The target is a PASTA domain-containing protein from Curtobacterium sp. 9128.

Target sequence: MPVKAARSQAESEFKTVVALAPGTWPDGVPAPVPNDCTVEGRKGVQFTCFVEADAPDDPKRLANDAKKHWTDQGYELTETEKHIDEATGAIYAVVAKADGKPSASMSASKIRAHVYVNSICVPGDPDEYR

Starting nanobody binder, numbered sequentially along the chain: QVQLVESGGGLVQAGGSLRLSCAASGITVSSYIMGWYRQAPGKERELVAGIIPGSDAGYYADSVKGRFTISRDNAKNTVYLQMNSLKPEDTAVYYCAAYKPGDFANHYWGQGTQVTVSS

All structures and effects on binding described here are computed, and none has been tested by experiment.

The first variant places tyrosine in place of Gly54 (CDR2) and serine in place of Pro101 (CDR3) in the binder, and predicted binding is greatly reduced. In the starting design, the Gly54 backbone hydrogen-bonds to target Asn35 and Pro101 packs against target Tyr116. The variant has no reliable bound pose, and either substitution could be responsible.

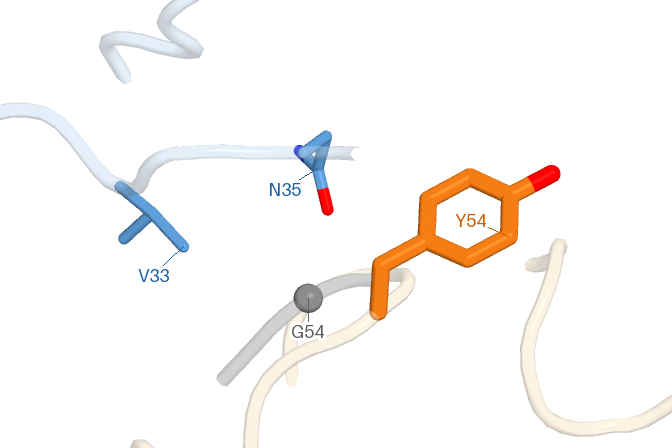
Tyrosine in place of Gly54, overlaid on the earlier pose near target Val33 and Asn35, with the old side chain gray, the new one orange and target residues blue. In every panel, a dashed line is a polar contact in that particular model; a bond that most other predictions lack is treated as absent in the text.

Tyrosine in place of Gly54, paired with asparagine in place of Tyr59 (CDR2), is predicted to destabilize the complex severely. Tyr59 lies against target Phe50 and Glu52 and hydrogen-bonds to the glutamate, contacts that a short asparagine would struggle to reproduce. No dependable pose emerges, and the two effects cannot be separated.

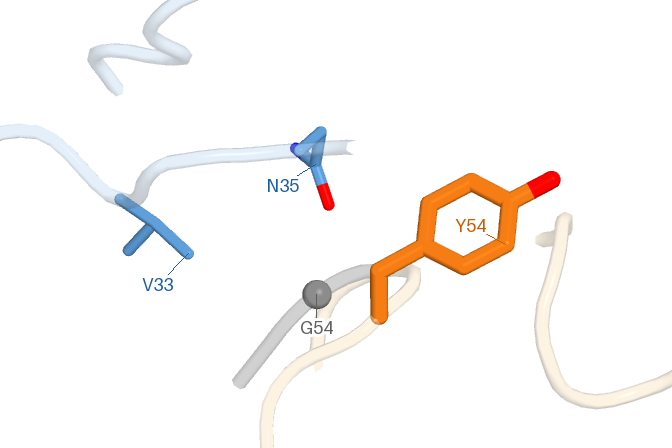
Tyrosine in place of Gly54, superimposed on the earlier pose beside target Val33 and Asn35.

With phenylalanine in place of Tyr59 alone, predicted affinity is much lower and the binder cannot be placed with confidence. The substitution retains the ring and removes only the hydroxyl, which suggests that the hydrogen bond to target Glu52 is an important anchor.

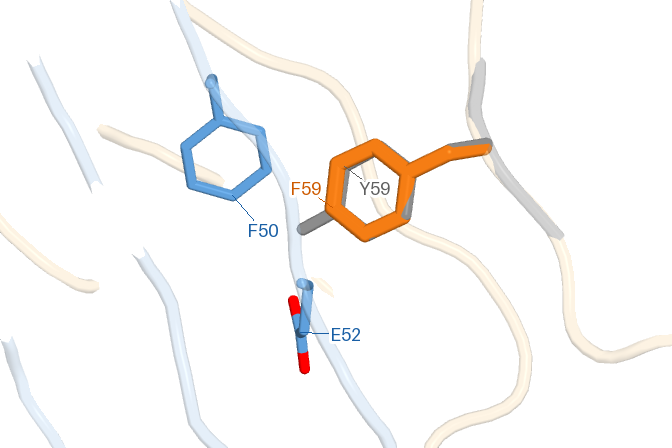
Phenylalanine in place of Tyr59, overlaid on the earlier pose with target Phe50 and Glu52.

Proline in place of Gly54 sharply reduces predicted binding, again leaving the pose uncertain. Proline restricts the backbone and has no amide hydrogen to donate, so it may be incompatible with the loop shape that lets Gly54 bond to target Asn35.

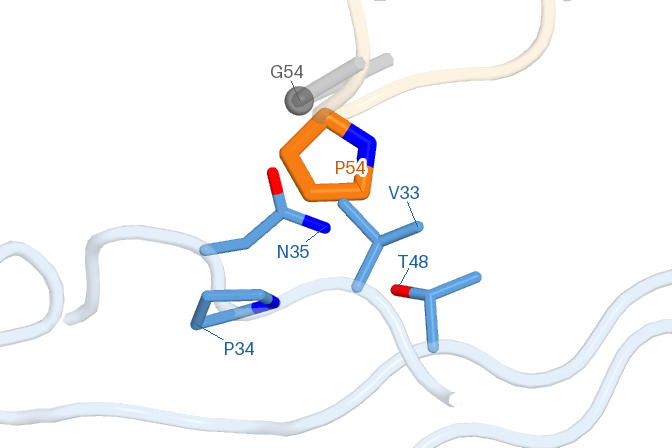
Proline in place of Gly54, superimposed on the earlier pose near target Val33, Pro34, Asn35 and Thr48.

Leucine in place of Gly54, with tyrosine in place of Phe104 (CDR3), gives far lower predicted affinity and no credible pose. Leucine adds bulk beside target Asn35, while tyrosine adds a polar group to a ring that rests on target Ala93. Either could disturb the fit.

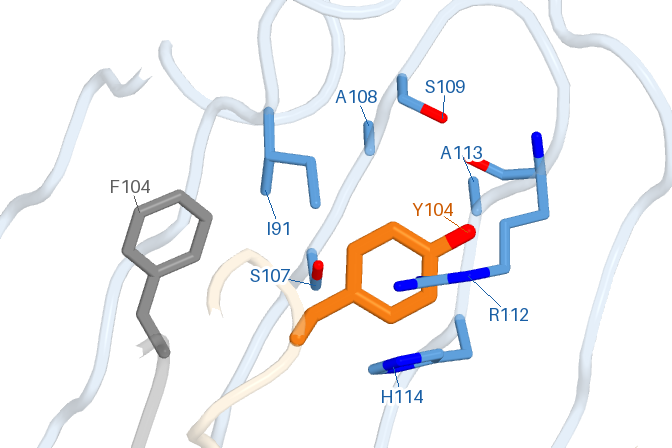
Tyrosine in place of Phe104, overlaid on the earlier pose near target Ile91, Ser107, Arg112 and His114.

Combining tyrosine in place of Gly54 with glycine in place of Ser55 (CDR2) is predicted to destabilize the complex strongly. Glycine removes the side chain that touched target Val33, and the pose is unresolved. Every variant carrying Tyr54 has fared similarly, which points to poor tolerance of a large ring there, although that substitution is never tested alone. The starting design remains the running best.

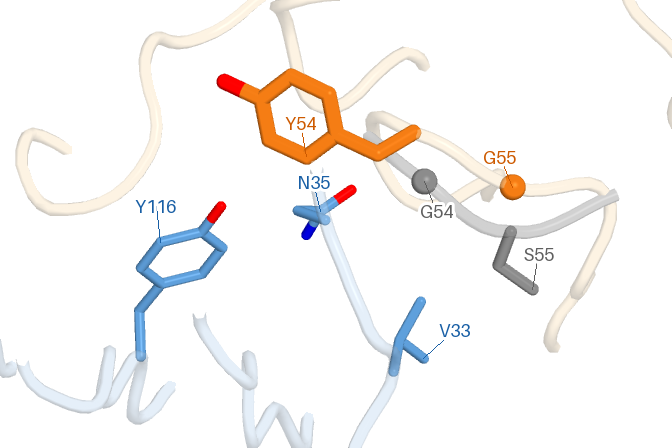
Tyrosine in place of Gly54 and glycine in place of Ser55, superimposed on the earlier pose near target Val33, Asn35 and Tyr116.

With leucine in place of Gly102 and isoleucine in place of Phe104, both in CDR3, predicted binding is improved. Gly102 only grazes target Val95 and Ser105, whereas leucine packs against both and against target Ser103, Ala104 and Tyr116. Ile104 retains the contact with target Ala93 and adds target Ser107. The aliphatic pair appears to cover these strands more fully, and both substitutions enter the running best without either being isolated.

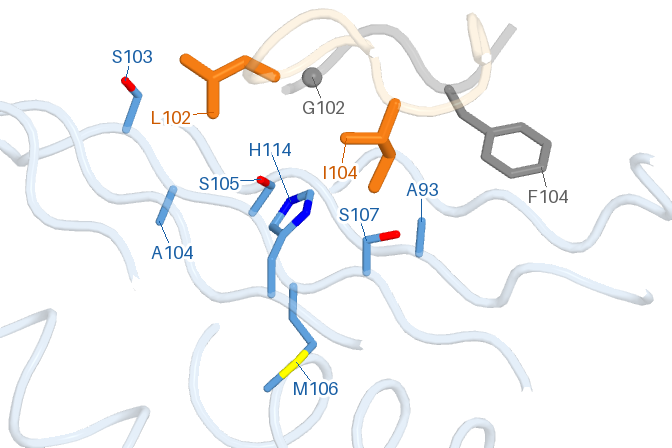
Leucine in place of Gly102 and isoleucine in place of Phe104, with target Ala93, Ser103 to Ser107 and His114.

Aspartate in place of Pro53 (CDR2), together with asparagine in place of Ala105 (CDR3), is predicted to stabilize the complex. Asp53 packs against and hydrogen-bonds to target Tyr116, while the backbone bonds from binder positions 53 and 54 to target Asn35 disappear. Asn105, like the alanine, makes only marginal contact near target Lys82. Elsewhere, binder Leu102 trades target Ser105 for Asn118, binder Ile104 reaches target Thr78 and Glu79, and binder Tyr99 loses a hydrogen bond to target Glu52. The gain may reflect this broader resettling as well as the new bond. Both substitutions are carried forward.

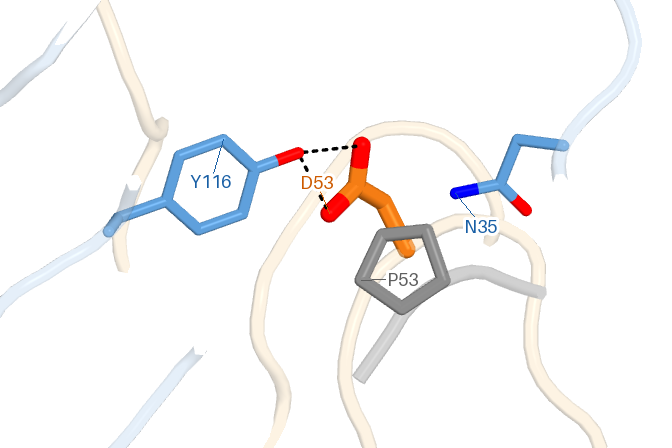
Aspartate in place of Pro53, with target Asn35 and Tyr116.

Restoring glycine in place of Leu102 makes predicted affinity much lower, with no trustworthy pose. The reversion removes the side chain that covers target Ser103, Ala104, Tyr116 and Asn118. Although the starting design docks with glycine here, the running best appears to depend on the leucine's packing, and keeps it.

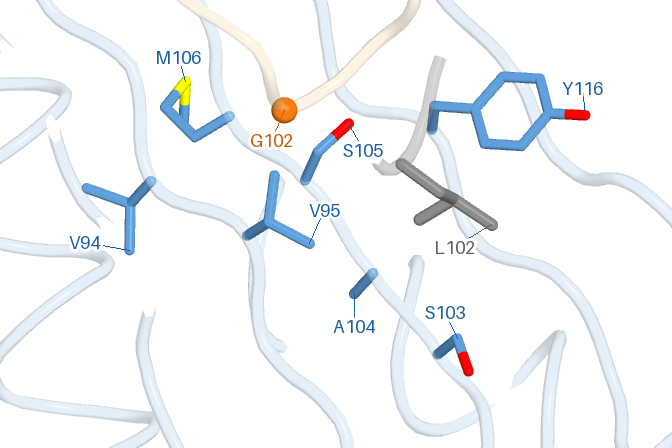
Glycine in place of Leu102, overlaid on the earlier pose near target Val95, Ser103, Ala104, Ser105 and Tyr116.

Isoleucine in place of His107 (CDR3) greatly reduces predicted binding. Histidine packs against target Ile91, but isoleucine loses that contact and only brushes target Arg112. Binder Arg45 also parts from target Ile111, and binder Ile104 from target Thr78 and Glu79. A branched, nonpolar side chain seems poorly suited to this position beside a positive charge.

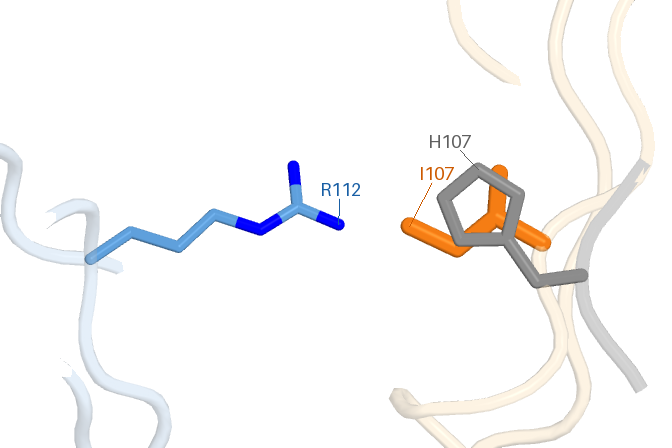
Isoleucine in place of His107 near target Arg112, with the earlier binder superimposed on the new pose.

Threonine in place of Gly54 raises predicted affinity and joins the running best. By this stage the glycine has lost its backbone bond and scarcely contacts the target. Threonine packs against target Asn35 and hydrogen-bonds to target Thr48. Binder Leu102 gains a backbone bond to target Ser105, while binder Ile52 loses contact with target Val33. A small polar side chain probably suits this polar spot, although the earlier, bulkier substitutions were made in a different background and are not directly comparable.

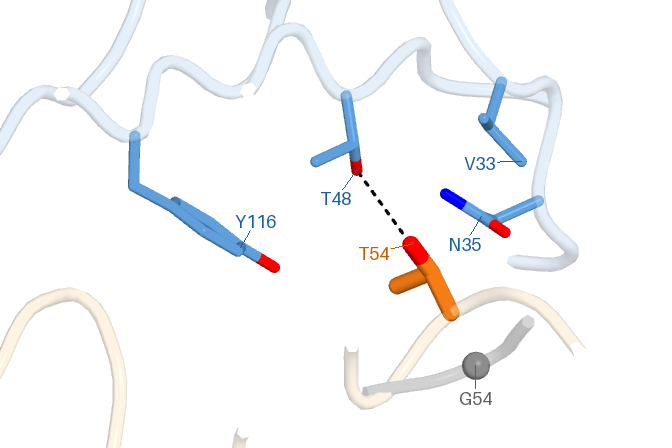
Threonine in place of Gly54, with target Val33, Asn35, Thr48 and Tyr116.

Glutamate in place of His107 is predicted to stabilize the complex and is carried forward. It preserves the packing on target Ile91, adds target Ile84 and forms a salt bridge with target Arg112. Hydrogen bonds are lost from binder Tyr37 to target Arg112 and from binder Leu102 to target Ser105, and the bond from binder Thr54 to target Thr48 gives way to packing. The contrast with isoleucine suggests that this site favors a flexible carbon stem ending in a negative charge.

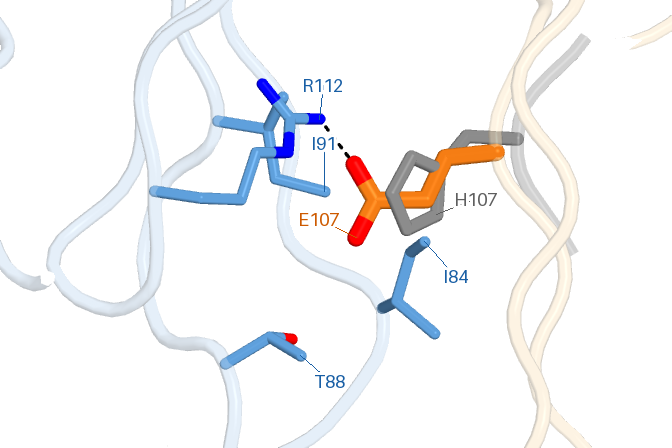
Glutamate in place of His107, with target Ile84, Thr88, Ile91 and Arg112.

Serine in place of Thr54 leaves predicted binding essentially unchanged. It stays against target Asn35 but no longer packs on target Thr48, so the threonine methyl group seems to contribute little. The running best retains threonine.

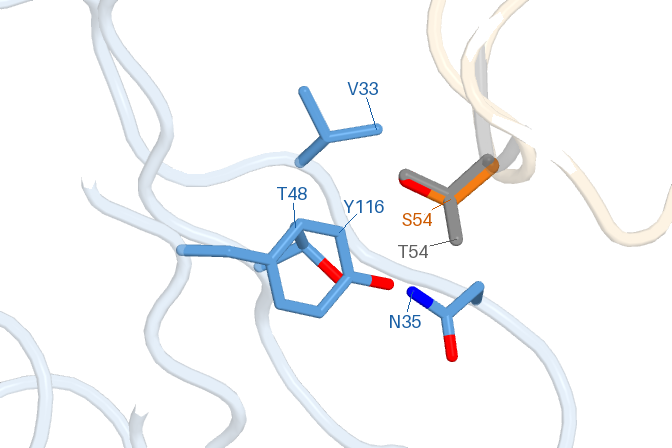
Serine in place of Thr54, with target Val33, Asn35, Thr48 and Tyr116.

Tyrosine in place of Pro101 and phenylalanine in place of Leu102 together give much lower predicted affinity, and no pose can be assigned reliably. Both original residues pack against target Tyr116. Two adjacent rings may crowd that surface, and losing proline may loosen CDR3, but this variant cannot distinguish these causes.

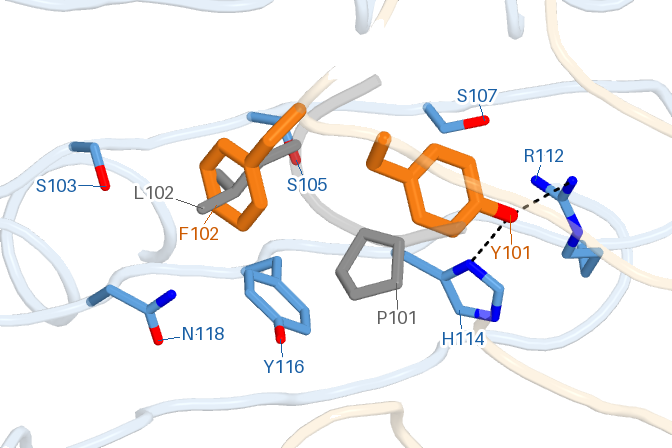
Tyrosine in place of Pro101 and phenylalanine in place of Leu102, near target Ser103, Ser105, His114, Tyr116 and Asn118.

Leucine in place of Asp53 is predicted to destabilize the complex substantially. It still packs against target Tyr116 but cannot form the aspartate's hydrogen bond. Binder Thr54 and Ser55 lose their packing on target Thr48 and Val33, and binder Tyr37 leaves target Ile111. New contacts from binder Tyr37 and Tyr99 evidently do not compensate, suggesting that the polar bond helps seat CDR2.

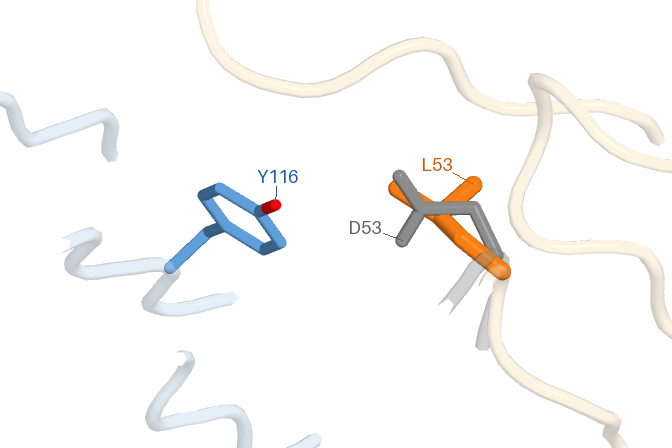
Leucine in place of Asp53, with target Tyr116.

With phenylalanine back in place of Ile104, predicted binding is reduced. The ring keeps target Thr78, Thr80 and Val95 and exchanges target Glu79 for Ala93 and Val94. Binder Leu102 gains target Ser105, but binder Thr54 loses target Thr48 and binder Tyr99 loses target Arg112. The local contacts alone do not explain the decline; the larger ring may shift the binder slightly.

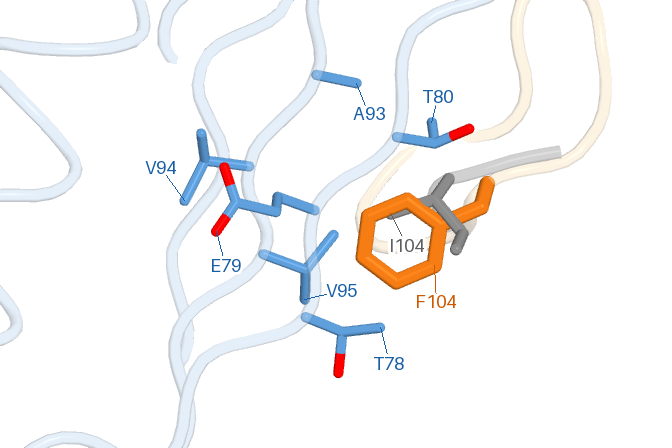
Phenylalanine in place of Ile104, with target Thr78 to Thr80 and Ala93 to Val95.

Glutamate in place of Asp103 (CDR3) makes no appreciable difference to predicted affinity. Both acids only skim target Val95, consistent with a peripheral position, and aspartate is retained.

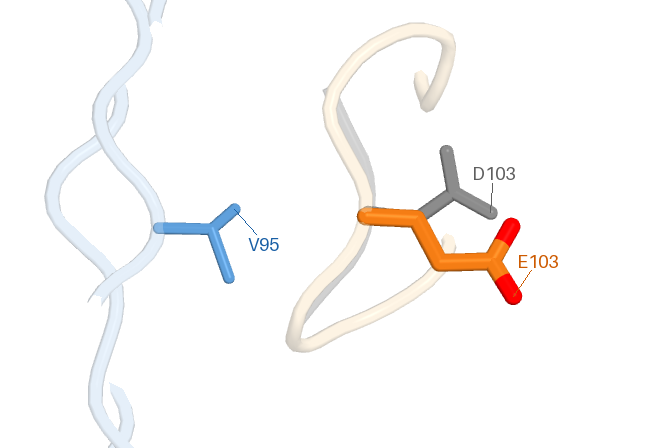
Glutamate in place of Asp103, with target Val95.

Serine in place of Asp53 lowers predicted affinity, though less severely than leucine does. It makes only slight contact with target Tyr116 and forms no hydrogen bond to it. Binder Ser55 loses target Val33, while binder Leu102 regains its backbone bond to target Ser105. Polarity alone seems insufficient, and aspartate's reach and carboxylate probably both matter.

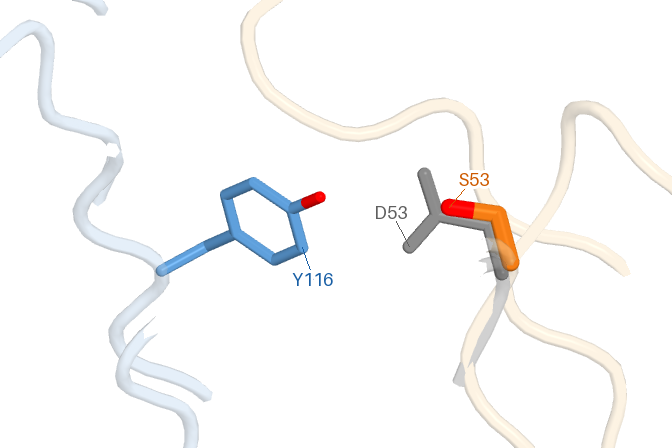
Serine in place of Asp53, with target Tyr116.

The best design overall carries Asp53, Thr54, Leu102, Ile104, Asn105 and Glu107. Its interface is modeled with confidence, and its predicted binding is greatly improved over the starting design.

Final binder sequence: QVQLVESGGGLVQAGGSLRLSCAASGITVSSYIMGWYRQAPGKERELVAGIIDTSDAGYYADSVKGRFTISRDNAKNTVYLQMNSLKPEDTAVYYCAAYKPLDINNEYWGQGTQVTVSS

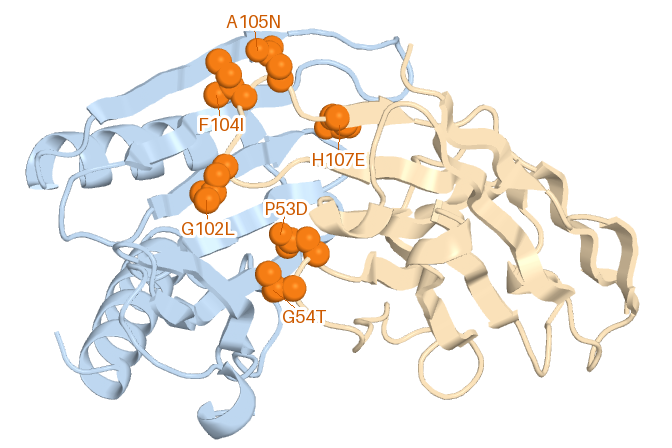
The final complex, with the target pale blue, the binder pale orange and side chains that differ from the start shown as orange spheres.

The predictions favor a binder that covers the target's strands with aliphatic side chains and secures them with well-placed polar groups. In CDR3, this means leucine at 102 against target Ser103, Ala104, Tyr116 and Asn118, isoleucine at 104 against target Thr78 to Thr80 and Val95, and glutamate at 107 paired with target Arg112. In CDR2, they favor aspartate at 53 bonded to target Tyr116, a small hydroxyl-bearing residue at 54 beside target Asn35, and tyrosine at 59 bonded to target Glu52. Binder Asn105 hydrogen-bonds to target Lys82 in the final model, but its contribution is not isolated. Binder Ile33, Tyr99 and Pro101, with framework residues including Tyr37, Glu44, Leu47 and Trp109, also support the modeled interface, though none is varied alone.

The predictions argue against removing the hydroxyl at binder position 59, leucine or serine at 53, proline at 54, glycine at 102, phenylalanine at 104 and isoleucine at 107. Large side chains at 54 and paired aromatic rings at 101 and 102 also appear unfavorable, on evidence from combined substitutions only.